# A nanobody against a bacterial protein-tyrosine phosphatase

The target was a bacterial protein-tyrosine phosphatase.

Target sequence: MHRPNLLVICGKNKRRSRTAEYIFKNDHRFNIRSAGLSPQSNRKISEGDLNWADVTLVMENDHRSKIRKLYSHLDLPAIEVLDIPDEYEFMDEELIEILTAKINTLLEIHFNA

Starting nanobody sequence: DVQLVESGGGLVQAGGSLRLSCAASGFSISDYLMYWGRQAPGKGREWVSDIEPKSGNKYYASSVKGRFTISRDNAKNTLYLQMNNLKPEDTALYYCVKVSQVRGPPINMVWGQGTQVTVSS

Every structure and every effect on binding was predicted by computer, not measured.

## CDR2, CDR1 and the target's R18, N42 and F90

The first step was Y59V in CDR2, numbering each chain sequentially, and in this binder the replacement was predicted to boost binding. Valine rested against the target's R18 and N42, just as tyrosine had. Nearby, the binder's framework residue W47 gained contacts with the target's K14 and R15 and a backbone hydrogen bond to E89.

Perhaps the smaller side chain let the framework settle closer. The binder did lose a salt bridge from its E52 to the target's R18, and packing between its Q101 and the target's N26, but V59 was carried forward.

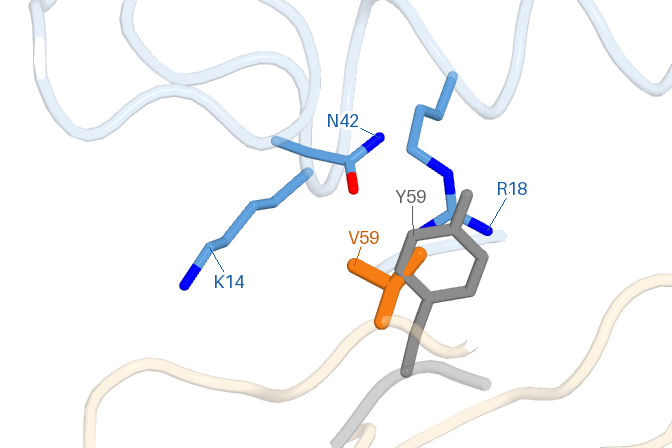
Y59V is shown with the old side chain in gray, the new one in orange, and the target's K14, R18 and N42 in blue. Here and below, any dashes link polar atoms that lie close in one sampled model; a bond that most other predictions lack is treated as absent in the text.

Next came Y35A in CDR1, and the prediction was that it weakened binding greatly. The tyrosine had only grazed the target's F90 and M91, yet with alanine the binder could not be placed reliably. Such light contacts hardly explained the loss, so I suspect the ring supported the binder's own surface.

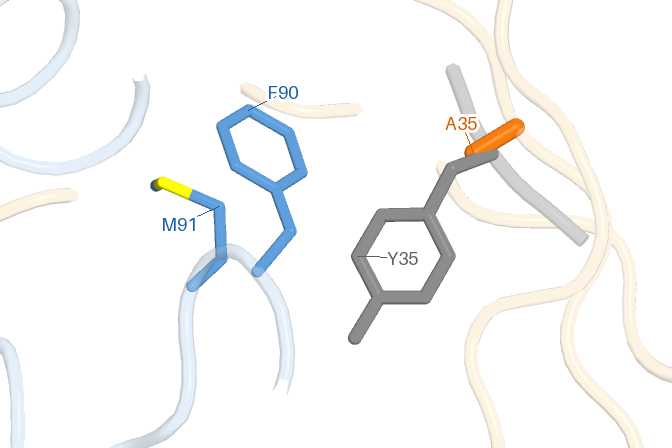
Y35A is shown beside the target's F90 and M91.

Introduced into the best design so far, V59N produced a large loss in predicted binding. Valine had packed against the target's R18 and N42, whereas asparagine gave no dependable model of the complex. The two are similar in size, which suggested that valine's nonpolar surface or branched shape mattered.

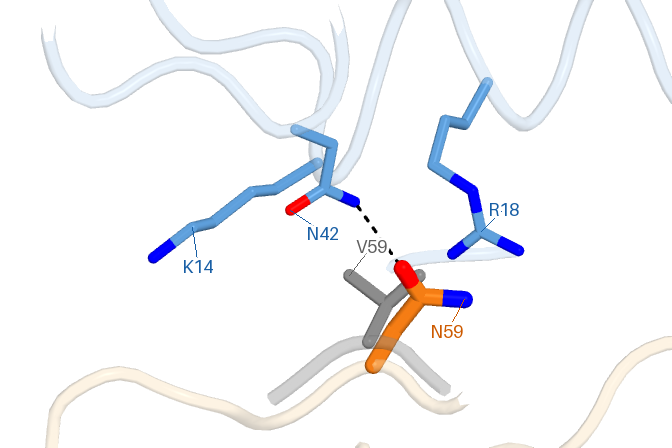
V59N appears with the target's K14, R18 and N42.

## The three loops and the target's surface around Y22 and R18

The Q101S variant, altered in CDR3, was expected to bind less tightly than the best design so far. Glutamine had made hydrogen bonds to the target's Y22 backbone and to N26. Serine merely leaned on Y22, probably too short to make those bonds. A new contact between the binder's M109 and the target's E93 did not make up the difference.

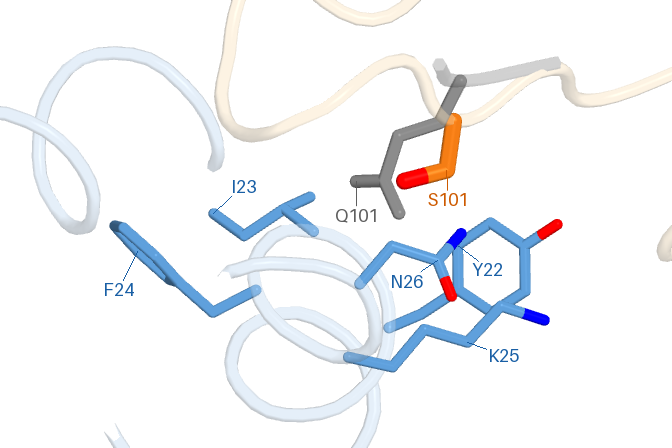
Q101S is shown along target residues Y22 to N26.

Judged against the best design so far, the V59Q variant's predicted hold on the target was far looser. In place of valine's packing against the target's R18 and N42, no convincing arrangement emerged. Amides of two lengths had now fared alike, pointing to polarity more than reach as the difficulty.

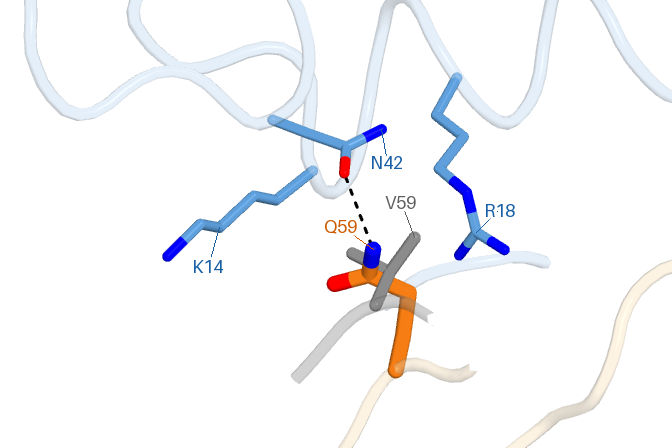
V59Q is drawn with the target's K14, R18 and N42.

Once G104I was introduced into CDR3, the nanobody became a weaker binder in the model. Glycine had just brushed the target's I23, N26 and D27. Isoleucine lay against the target's F24 and T100, but the binder's neighbouring P105 lost its own contact with F24. The new side chain may have competed for a surface already covered, or restricted a turn that relied on glycine's flexibility.

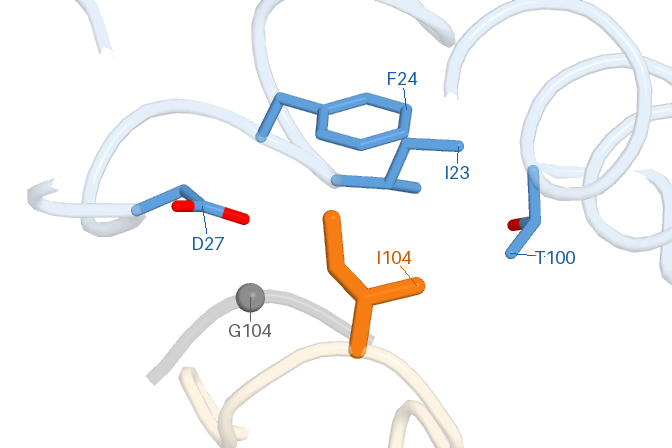
G104I appears among the target's I23, F24, D27 and T100.

In this binder, the CDR2 replacement D50Y sharply reduced predicted binding. Aspartate had formed a salt bridge with the target's R18 while touching F90, and with tyrosine the binding geometry became uncertain. Losing the negative charge opposite an arginine and adding a bulky ring were both plausible causes, and this step could not separate them.

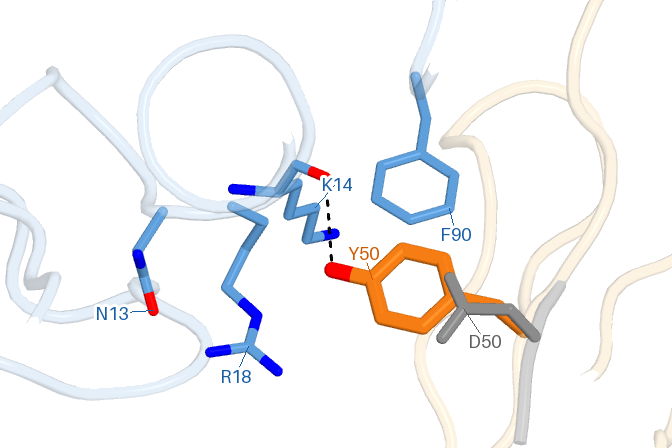
D50Y is shown with the target's N13, K14, R18 and F90.

For L33I in CDR1, the computed verdict was that binding weakened a great deal. Isoleucine met the target's Y22 and F90, as leucine had, and the only contact lost lay elsewhere, between the binder's P105 and the target's F24. That did not account for so large an effect. Possibly, moving the branch closer to the backbone spoiled the fit against the two aromatic rings.

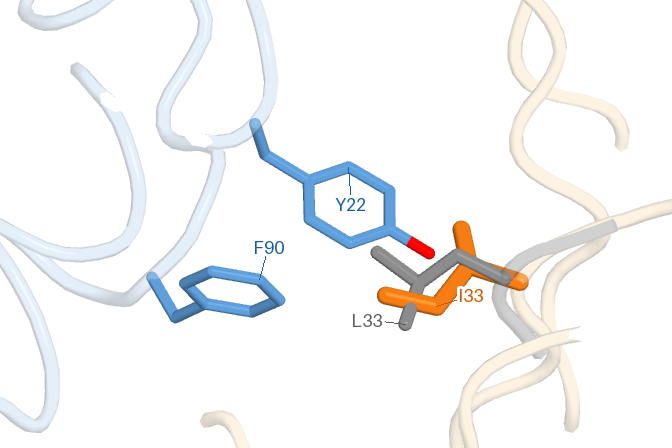
L33I is seen next to the target's Y22 and F90.

Introduced into the best design so far, Q101N produced a gain in predicted binding. Glutamine had bonded to the target's Y22 backbone and N26. Asparagine made hydrogen bonds to the backbone of both Y22 and I23, and used its own backbone to bond to N26. Being one carbon shorter seemed to position the amide better along the target's main chain.

Elsewhere, the binder's Y35 settled against the target's M91. The binder's E52 gained packing and a hydrogen bond with the target's Y22, while the binder's V99 lost contact with that tyrosine. N101 was carried forward alongside V59.

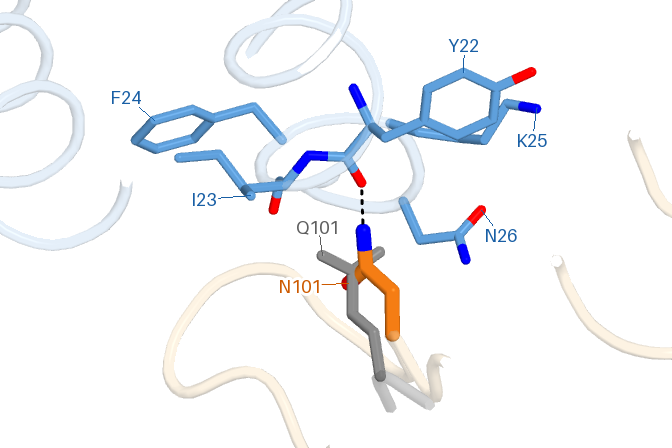
Q101N is drawn along target residues Y22 to N26.

The L33Y variant was expected to bind far less tightly than this new best design. Leucine had fitted against the target's Y22 and F90, but tyrosine yielded no trustworthy complex. An aromatic patch does not always welcome another ring, and here there was probably too little room.

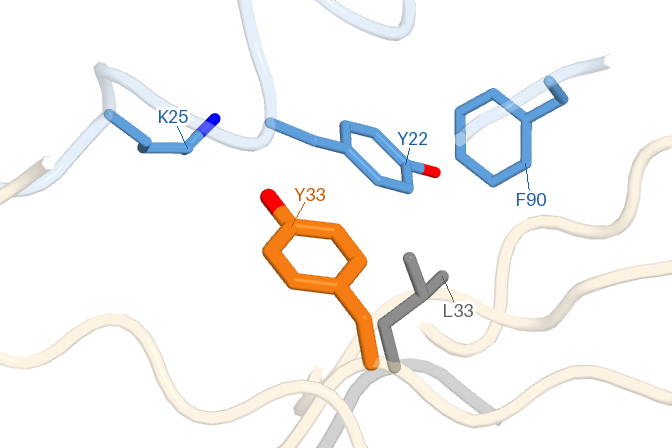
L33Y appears with the target's Y22, K25 and F90.

## CDR3, CDR1 and the target's stretch from Y22 to D27

Judged against the best design so far, the modelled hold of the CDR3 variant R103L was looser. Arginine had skimmed the target's N26 and D27, and leucine found no lasting contact. The binder's E52 left the target's Y22 for a salt bridge with R18, and the binder's V99 returned to Y22.

The binder's Y35 also lost its packing with the target's M91, and the binder's K65 came near the target's K14, another positive charge. I inferred that a hydrophobic side chain with nothing to cover may have unsettled the wider fit.

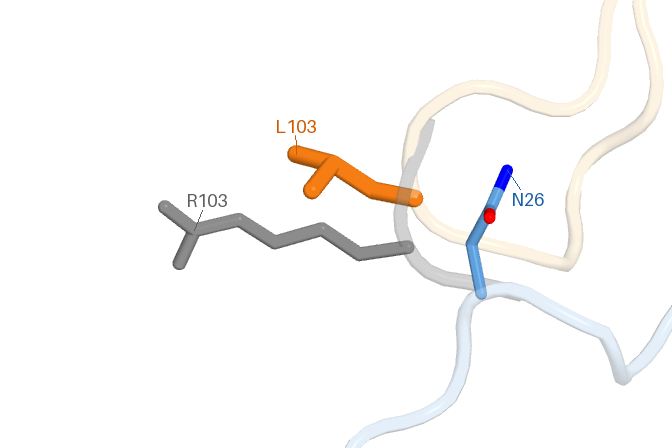
R103L is shown near the target's N26.

Once N101P was introduced, the nanobody became a much weaker predicted binder. Asparagine's hydrogen bonds to the target's Y22, I23 and N26 gave way to simple packing on Y22, and several surrounding contacts shifted. Proline has neither a side-chain amide nor a backbone NH, and it constrains the loop. As with serine, losing the hydrogen bonds was the likely cost.

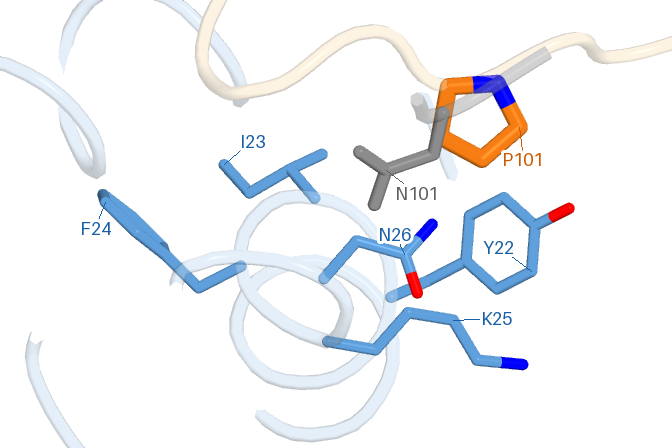
N101P is seen along target residues Y22 to N26.

In this binder, R103S did not appreciably alter predicted binding, and it was not kept. Serine, like arginine, made only glancing contact with the target's N26 and D27. Apparently neither arginine's length nor its charge was needed, even with an aspartate close by.

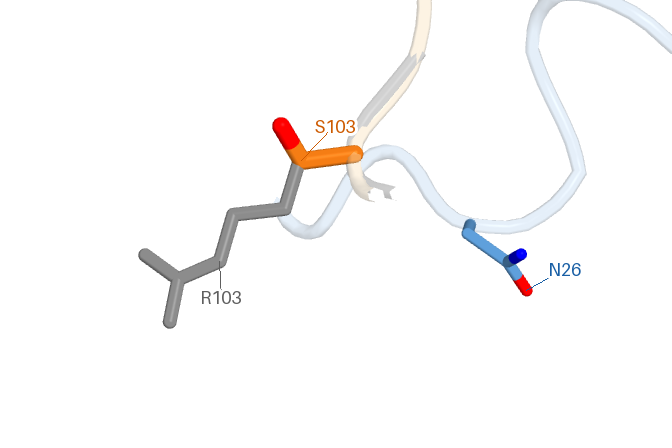
R103S is drawn near the target's N26.

For R103K, the prediction was that binding stayed essentially unchanged, so arginine remained. Lysine kept the positive charge and the same faint touch on the target's N26 and D27. Taken with serine and leucine, this suggested a position at the rim, where staying polar was enough.

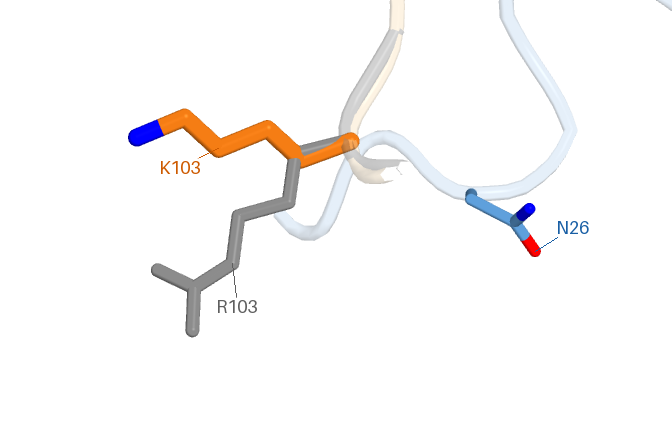
R103K appears near the target's N26.

Introduced into the best design so far, L33T produced a large loss in computed binding. Where leucine had covered the target's Y22 and F90, the smaller, more polar threonine left the binder without a well-defined placement. With isoleucine and tyrosine also faring badly, the site seemed to favor leucine's particular shape as well as its hydrophobicity.

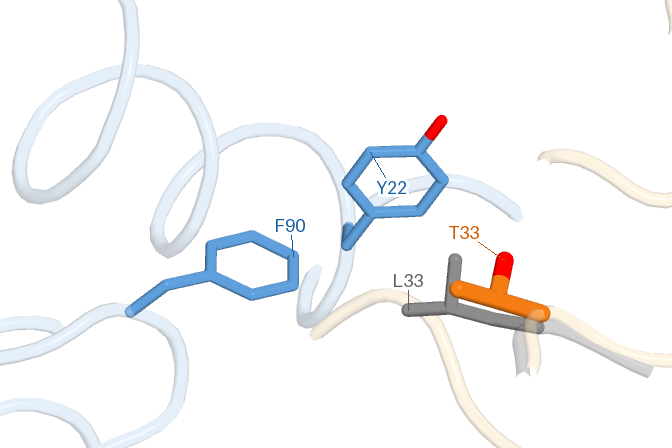
The L33T variant is laid onto the earlier design's pose, beside the target's Y22 and F90.

## CDR3, CDR2 and the target's M91, N42 and K25

The M109Q variant, altered in CDR3, was expected to bind more tightly than the best design so far. Methionine had lain against the target's M91 and E93. Glutamine gave up E93 but kept the packing on M91 and added a hydrogen bond to its backbone. A side chain of similar length with a polar tip could evidently do both jobs, which may explain the gain.

The binder's framework residue E46 also reached the target's E89, and the binder's P105 reached the target's I23. Q109 was carried forward with V59 and N101.

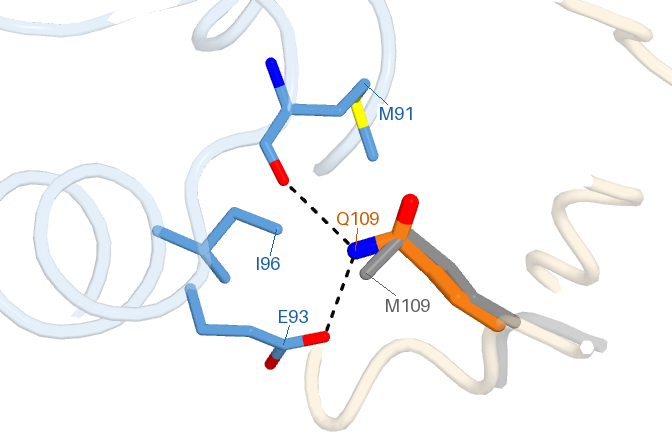
M109Q is shown with the target's M91, E93 and I96.

Judged against that design, the V59E variant's predicted hold was much looser. Glutamate still packed against the target's R18 and now made a hydrogen bond to N42, and the binder's E52 regained its salt bridge with R18. However, the binder's W47 lost the target's K14 and R15, and the binder's E46 lost the target's E89. Even beside an arginine, an acidic side chain here seemed to cost more in framework packing than the new polar bonds repaid.

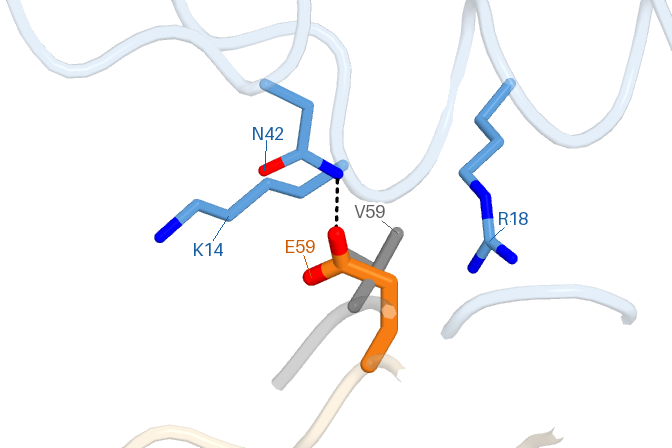
V59E is seen with the target's K14, R18 and N42.

Once P53E was introduced into CDR2, the nanobody was predicted to be neither a tighter nor a weaker binder. Proline had made no consistent contact, whereas glutamate formed a hydrogen bond with the target's Y22 and a salt bridge with K25. But the binder's adjacent E52 lost its own hydrogen bond to Y22. One bond may simply have replaced another, with the salt bridge offset by the cost of taking charges from water. The replacement was not kept.

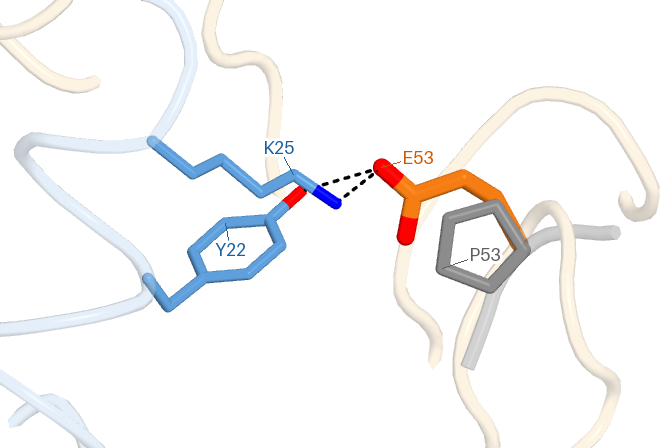
P53E is drawn beside the target's Y22 and K25.

## The interface as a whole

The best design overall carried Y59V, Q101N and M109Q. It was predicted to bind far better than the starting nanobody, and its interface was modelled with confidence.

Final nanobody sequence: DVQLVESGGGLVQAGGSLRLSCAASGFSISDYLMYWGRQAPGKGREWVSDIEPKSGNKVYASSVKGRFTISRDNAKNTLYLQMNNLKPEDTALYYCVKVSNVRGPPINQVWGQGTQVTVSS

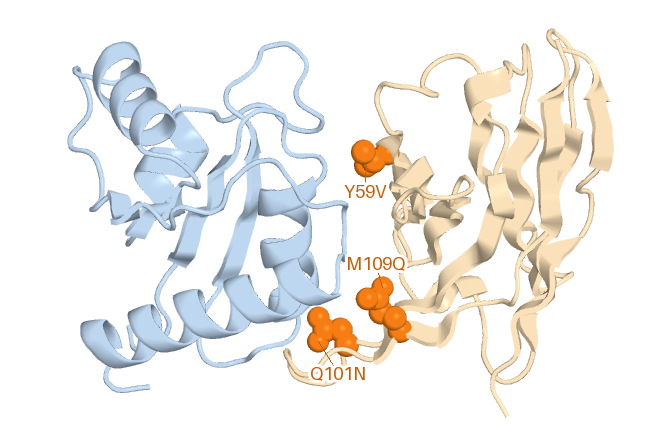
The whole final complex is shown with the target in pale blue, the binder in pale orange, and the side chains changed by Y59V, Q101N and M109Q as orange spheres.

So what did this target want from a binder? Around its Y22, F90 and M91, the predictions favored keeping the binder's L33 and Y35, and opposite its R18 they favored the binder's acidic D50. At binder position 59 they favored compact, nonpolar valine, which accompanied closer packing of the framework's W47 against the target's K14 and R15.

In CDR3, they favored amides that could hydrogen bond to the target's backbone: asparagine at 101 for the target's Y22 and I23, and glutamine at 109 for its M91. The binder's P105 and I107 covered the hydrophobic surface around the target's I23, although neither was varied. Binder position 103 accepted each polar residue tried.

The predictions argued against polar side chains at binder position 59, even conservative changes at 33, alanine at 35, tyrosine at 50, serine or proline at 101, and bulky hydrophobic residues at 103 or 104. An added contact was not enough in itself, and the designs they favored kept the packing against the target's aromatic rings while adding hydrogen bonds to its backbone.